A nanobody against the transcriptional regulator ImmR

The starting design is a 123-residue nanobody (VHH) that cannot be placed on its target with any confidence. That target is the HTH-type transcriptional regulator ImmR from Bacillota, and the sequence used may be just one domain of it.

Target sequence: MKFQRIQDLRIDNDLTIKEISAMLGLHRDVYSRYEKGLRDFPIDILIKLADIYHCSIDYLVGRVDTK

Starting design: EVQLVESGGGVVQPGGSLRLSCAASGFTSNTAVMYWYRQAAGIERELIASIARKGLEIYVDSVKGRFTISRDNSENTMYLQMNSLRAEDTGLYYCTAKVRYRGGGIDYYEDYWGQGTLVTVSS

Structure prediction before any mutation:
């Protein structure tokens, strides 16, 4: 399942796939598959992304529009 | 012309602190994403921290809670405060910037690198 908000947050913060992958401790191919929706994000990675972007998981996955 | 000049490296005991500085010229520091990389002997350069144009700070797990990236726009300078230093933090620390340019109605990016400042953590 693809979460467009996660891609938009990365681009809005001027991060490449290589850079965000390094921050998460993932190979860039692994992260790329998650962001493209080819594999589902593990919950622990969603938690890390929420911490990185200072937002809720609900915001990341598009359940709410308020950070 | 764009220049990045690192300073503040040195020799420190384990558990000690250092503050690295990166003086930027040729661009305004809050118009770029700025980064710290480090390189230990025999290893590829690794990204350790970044500060986005809007101020978002991101750290790799190995430095979270010990290192703090910051930027002083009035001095056009980025900093890395390093606390609780460990032997594995030894390496050459580079300041880098990704500067966005608009040319012909499109965005493109140029990467710039400093020369590096050496940090040695030894007992």
């Amino acid at each position: 399942m693809k979460f467009q908000r996660i891609q938009d947050l990365r681009i809005d913060n001027d991060l490449t796939i290589k850079e965000i992958s390094a921050m998460l401790g993932l190979h860039r191919d692994v992260y790329s598959r998650y962001e493209k929706g080819l594999r589902d994000f593990p919950i622990d990675i969603l938690i890390k992304l929420a911490d990185i972007y200072h937002c809720s998981i609900d915001y990341l996955v598009g359940r709410v529009d308020t950070k | 012309e764009v220049q990045l000049v690192e300073s503040g490296g040195g020799v420190v005991q384990p558990g000690g602190s250092l503050r690295l500085s990166c003086a930027a010229s040729g661009f305004t520091s809050n118009t770029a994403v700025m980064y710290w990389y480090r390189q230990a002997a025999g290893i590829e350069r690794e990204l350790i921290a970044s500060i986005a144009r809007k101020g978002l700070e991101i750290y790799v797990d190995s430095v979270k809670g010990r290192f703090t990236i910051s930027r002083d726009n009035s001095e056009n300078t980025m900093y890395l405060q390093m606390n609780s230093l460990r032997a594995e933090d030894t390496g050459l620390y580079y300041c880098t910037a990704k500067v966005r340019y608009r040319g012909g109605g499109i965005d493109y990016y140029e990467d710039y690198w400093g020369q590096g400042t050496l940090v040695t953590v030894s007992s």

Every structure and binding outcome here is computed, and none has been measured. Residues are numbered sequentially along each chain, without an antibody numbering scheme.

The first round makes two substitutions in the binder, N30S in CDR1 and Y109D in CDR3. Without a reliable starting pose, neither old residue can be assigned contacts. If the binder is given this pair, it is predicted to bind the target better, and the variant becomes the best design so far. It now has a defined pose, yet neither Ser30 nor Asp109 touches the target steadily. The contacts do not explain the gain, and neither substitution can be credited alone.

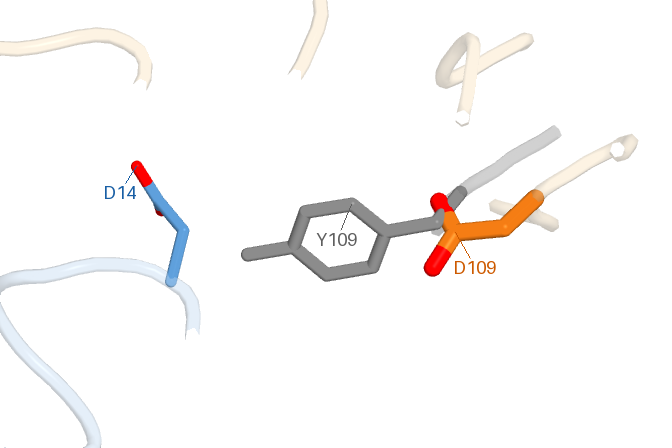
Y109D near target Asp14, with the old side chain in gray, the new one in orange and the target in blue. Only one of the repeated predictions is pictured each time, with dashes for its possible hydrogen bonds; a bond that most other predictions lack is treated as absent in the text.

The second round tries A52Q in CDR2, where the binder's alanine rests against target Asn13. This substitution is expected to weaken the complex greatly, and it is not kept. No reliable pose remains, which suggests that glutamine is too long for the space a methyl group occupies.

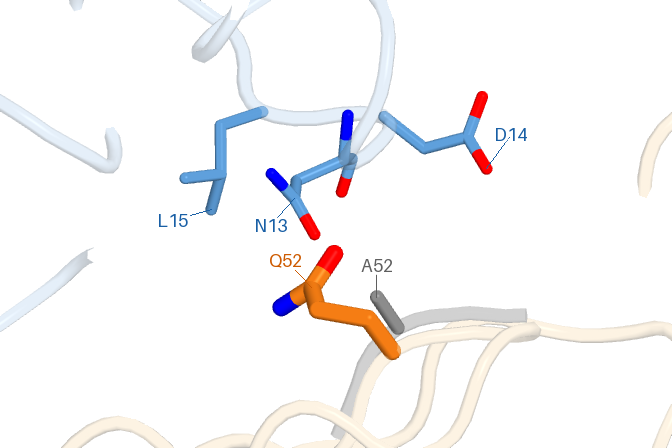
A52Q with target Asn13, Asp14 and Leu15.

The third round combines V33I in CDR1 with I58E in CDR2. Binder Val33 lies against target Asp14, while binder Ile58 sits among target Leu15, Met23 and Ile52. If we introduce both, the prediction is far looser binding, so the pair is dropped. The binder's placement becomes uncertain. A carboxylate in a hydrophobic patch is a plausible cause, although extra bulk at position 33 may also contribute.

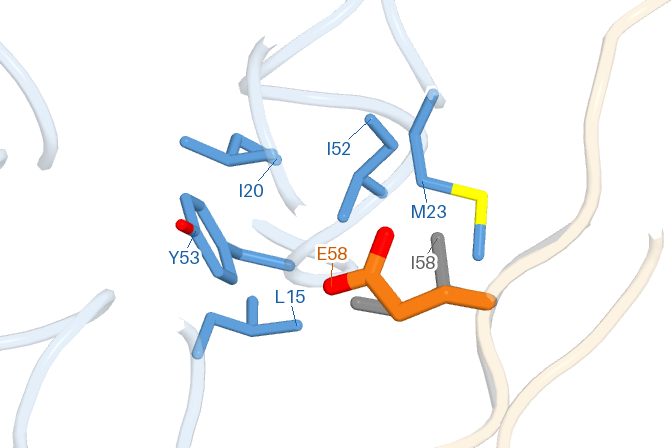
I58E, overlaid on the earlier design's pose, with target Leu15, Ile20, Met23, Ile52 and Tyr53.

The fourth round pairs R53N and K54E in CDR2. Binder Arg53 engages target Asp14 through packing, a backbone hydrogen bond and a salt bridge, while binder Lys54 only grazes target Asp12 and Asp14. With these substitutions, the binder is predicted to hold the target much less firmly, and neither is kept. The variant finds no dependable pose. Removing two positive charges and adding a negative one probably suits this acidic surface poorly, though the round cannot separate the two effects.

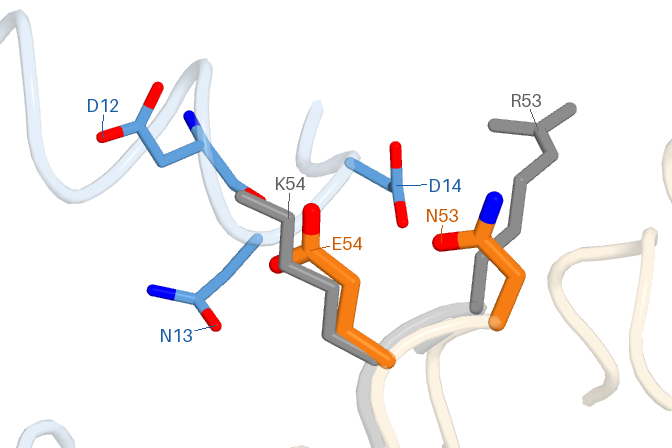
R53N and K54E, overlaid on the earlier design's pose, with target Asp12, Asn13 and Asp14.

The fifth round returns to binder Ala52, beside target Asn13, with A52Y. Once it is introduced, the nanobody becomes a far weaker binder in the model, so alanine stays. The pose is no longer well defined. Tyrosine and glutamine differ in chemistry but are both much larger than alanine, which points to crowding.

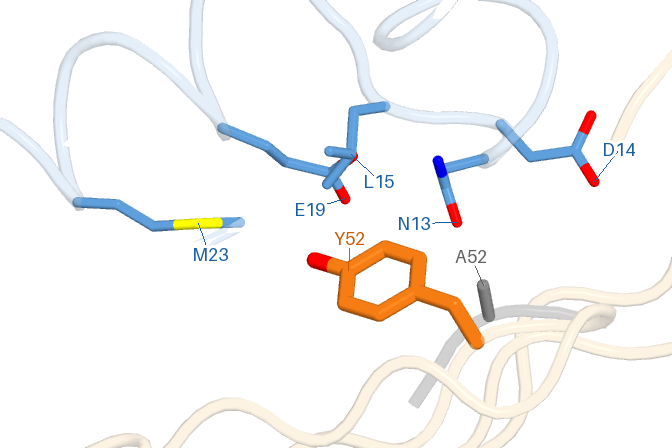
A52Y with target Asn13, Asp14, Leu15, Glu19 and Met23.

The sixth round makes V33G, removing the binder side chain that lies against target Asp14. Given this substitution, the binder is predicted to bind worse, and valine is retained. Gly33 only brushes Asp14, and binder Tyr35 trades its hydrogen bond to target Glu19 for one to the Asp14 backbone. Lost packing, or the greater flexibility of glycine, may account for the decline.

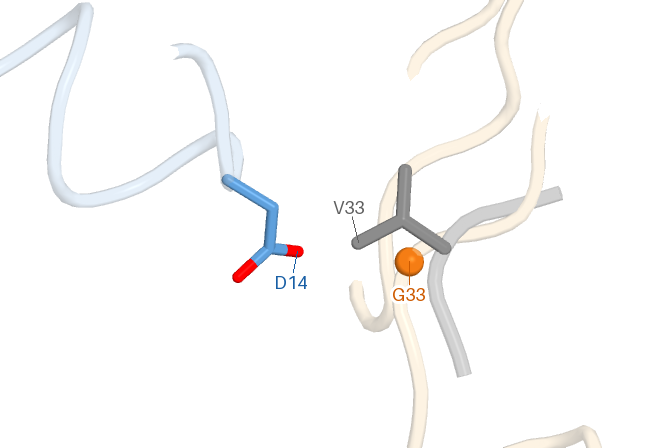
V33G with target Asp14.

The seventh round tests K54L, at the binder lysine that lightly touches target Asp12 and Asp14. It is expected to weaken the complex severely and is set aside. No trustworthy pose emerges. Electrostatic attraction needs no close contact, so the lysine may complement these aspartates in a way that leucine cannot.

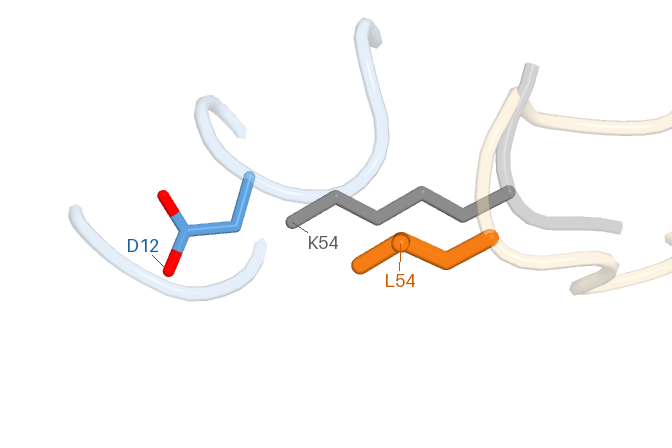
K54L with target Asp12.

The eighth round makes R53Y, replacing the binder arginine that packs against target Asp14 and pairs with its charge. If we introduce it, the model shows much looser binding, so arginine stays. The binder cannot be placed reliably. Tyrosine offers bulk and a hydrogen-bonding group but no positive charge, suggesting that the salt bridge matters.

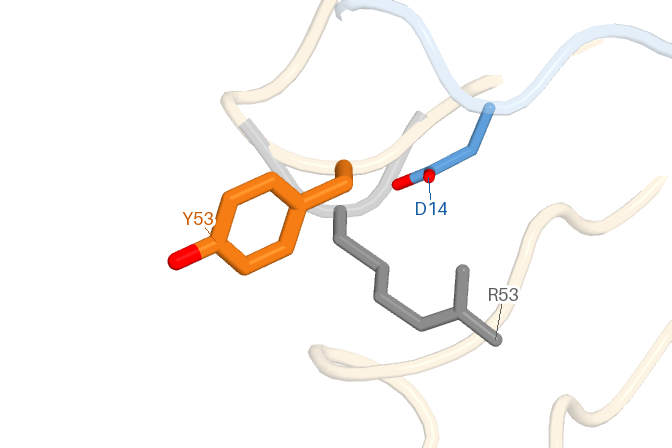
R53Y with target Asp14.

The ninth round tries L56S in CDR2, where the leucine lies across target Asn13 and Tyr53. With serine, the binder's predicted hold is far less firm, and the substitution is discarded. The variant has no settled pose. A small polar side chain probably cannot replace the nonpolar surface that leucine presents to the target's tyrosine.

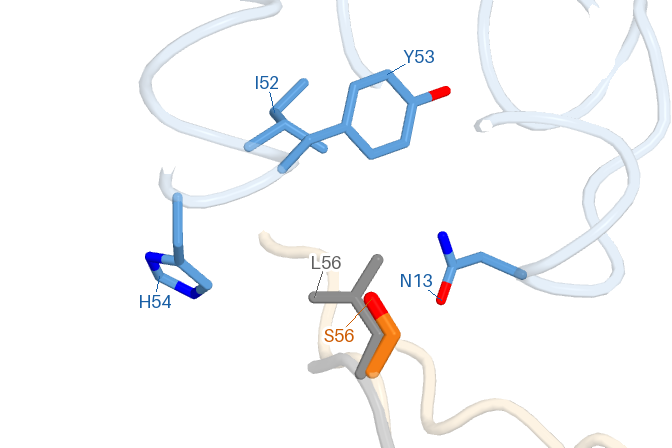
L56S, overlaid on the earlier design's pose, with target Asn13, Ile52, Tyr53 and His54.

The tenth round revisits binder Val33, against target Asp14, with V33A. Once it is introduced, the nanobody becomes a tighter binder by prediction, and this is now the best design so far. Ala33 still packs against Asp14. Binder Tyr35 and Lys98 both gain hydrogen bonds to that residue's backbone, with Tyr35 giving up its bond to target Glu19. A methyl group may let the target loop settle closer while preserving the packing that glycine loses. The Tyr35 switch alone is unlikely to be the reason, since it also occurs with glycine.

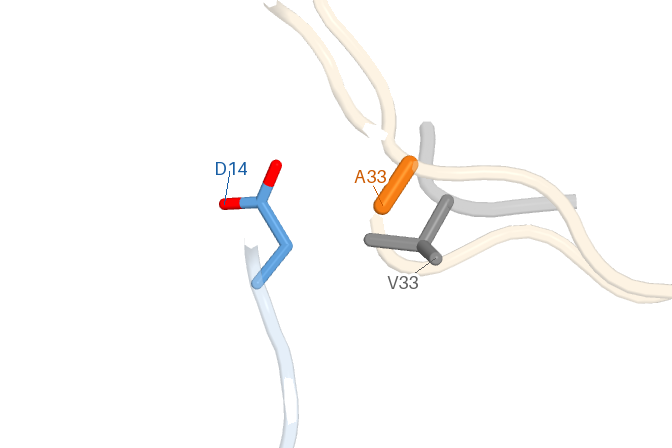
V33A with target Asp14.

The eleventh round makes S29V in CDR1, where the serine has no lasting contact with the target. If the binder is given valine here, it is predicted to bind better, and the substitution joins the best design so far. Val29 has no lasting contact either, so the interface offers no direct explanation. An effect on the shape of CDR1 is possible.

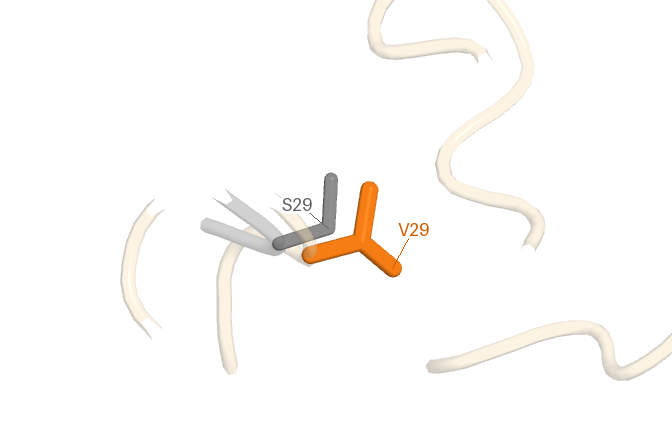
S29V, with no target residue close enough to be drawn.

The twelfth round tests K98R in CDR3. The binder's lysine forms a hydrogen bond to the backbone of target Asp14 and a salt bridge with target Glu19. The substitution is expected to leave the strength of the complex about unchanged, and lysine stays. Arg98 makes the same interactions, so either long, positive side chain appears to serve.

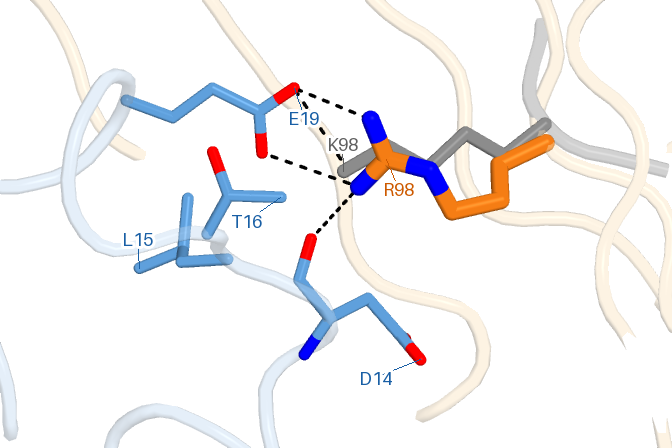
K98R with target Asp14, Leu15, Thr16 and Glu19.

The thirteenth round combines Y35H in CDR1 with A52H. Binder Tyr35 bonds to the backbone of target Asp14 and leans on Glu19, while binder Ala52 meets target Asn13. If we introduce both histidines, the computed result is far looser binding, and the pair is dropped. No reliable pose is found. Crowding at position 52 would agree with the glutamine and tyrosine results, but the shorter reach of His35 could also matter.

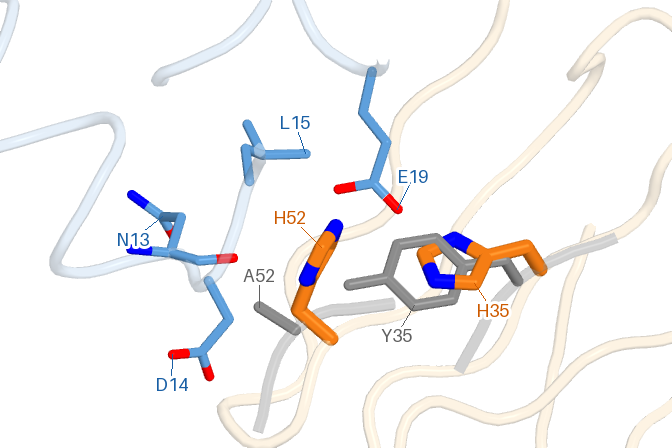
A52H and Y35H with target Asn13, Asp14, Leu15 and Glu19.

The fourteenth round makes Y59L in CDR2, where the tyrosine just skims target Met23. With leucine, the binder is predicted to hold the target about as firmly, and the change is not carried forward. Leu59 has the same glancing contact, so the aromatic ring seems to add little to the interface.

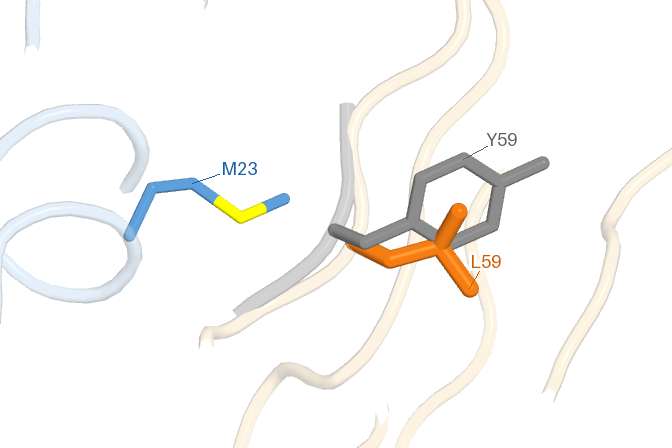
Y59L with target Met23.

The fifteenth round tries S50L in CDR2, at a serine that scarcely reaches target Leu15 and Met23. Once it is introduced, the modelled binder is neither clearly tighter nor weaker, so serine stays. Leu50 does pack against both residues. Binder Lys54 gains a hydrogen bond to the backbone of target Asp12, and binder Arg100 a salt bridge with target Asp14, while binder Tyr35 shifts its bond from Asp14 back to Glu19. However, binder Ala33 and Leu47 lose their packing against target Asp14 and Glu19, respectively. The gains and losses may roughly cancel.

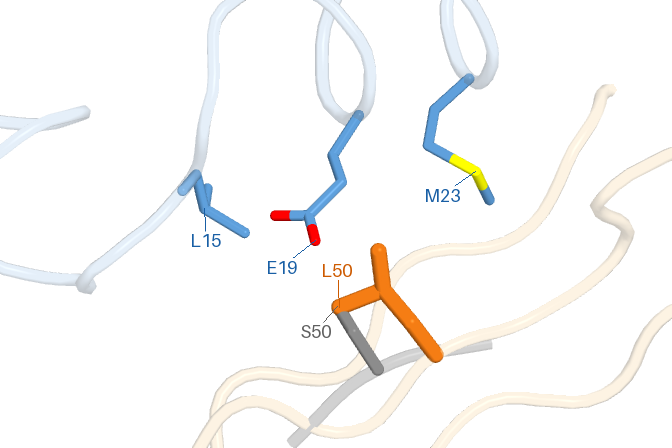
S50L with target Leu15, Glu19 and Met23.

The sixteenth round pairs L56R with K98R. Binder Leu56 rests on target Asn13 and Tyr53, and binder Lys98 links the target's Asp14 backbone and Glu19. Given both arginines, the binder is predicted to bind far worse, and neither is kept. Arg98 preserves the lysine's interactions. Arg56 still touches Asn13 but leaves target Tyr53 and comes close to the positive charge of target Lys67.

Elsewhere, binder Ile58 moves off target Leu15 and picks up Asn13 and Tyr53, and binder Ala52 gains contact with target Asp14. Binder Tyr35 stops packing against target Glu19, and binder Asp61 loses its salt bridge with target Lys48. Since K98R alone is about neutral, L56R is the likelier cause, perhaps through charge repulsion and lost nonpolar packing.

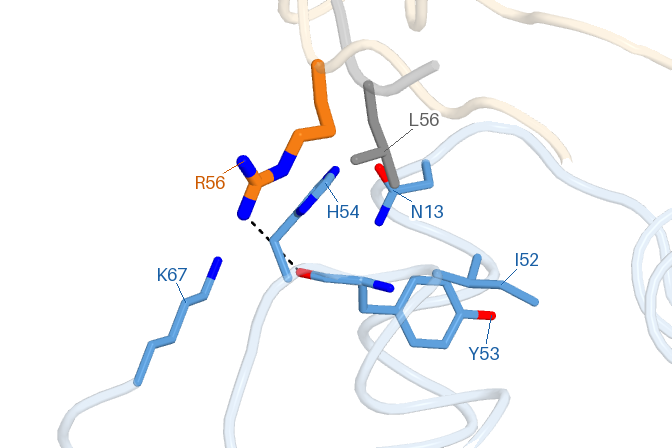
L56R with target Asn13, Ile52, Tyr53, His54 and Lys67.

The best design overall comes from the eleventh round and carries S29V, N30S, V33A and Y109D. It is predicted to bind far better than the start, and its interface is modelled with moderate confidence.

Final design: EVQLVESGGGVVQPGGSLRLSCAASGFTVSTAAMYWYRQAAGIERELIASIARKGLEIYVDSVKGRFTISRDNSENTMYLQMNSLRAEDTGLYYCTAKVRYRGGGIDYDEDYWGQGTLVTVSS

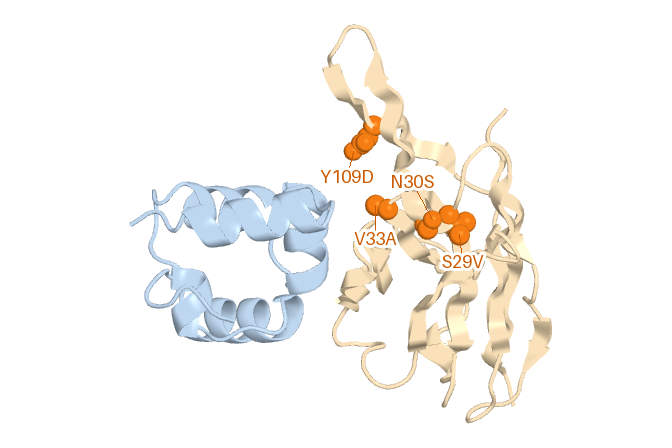
The whole final complex, with the target in pale blue, the binder in pale orange and the side chains that differ from the start as orange spheres.

The predictions favor a binder that surrounds target Asp14 with hydrogen bonds and positive charge. On the binder, this means arginine at 53, lysine at 54, and lysine or arginine at 98, which also pairs with target Glu19. Binder Tyr35 adds a bond to the Asp14 backbone, though it is never varied alone. Close to this site, alanine is favored at binder positions 33 and 52, small enough to fit yet still able to pack.

The predictions also favor nonpolar cover for the neighboring surface. Binder Leu56 lies on target Asn13 and Tyr53, and binder Ile58 on target Leu15, Met23 and Ile52. In the binder's framework, which is not varied, Leu47 and Val60 extend the cover over target Met23, and Asp61 pairs with target Lys48. Binder positions 50 and 59 accept leucine without clear benefit, while the favored residues at 29, 30 and 109 make no steady contact. The changes to avoid in the binder are bulk at 52, glycine at 33, loss of positive charge at 53 or 54, and small polar or charged side chains at 56 and probably at 58.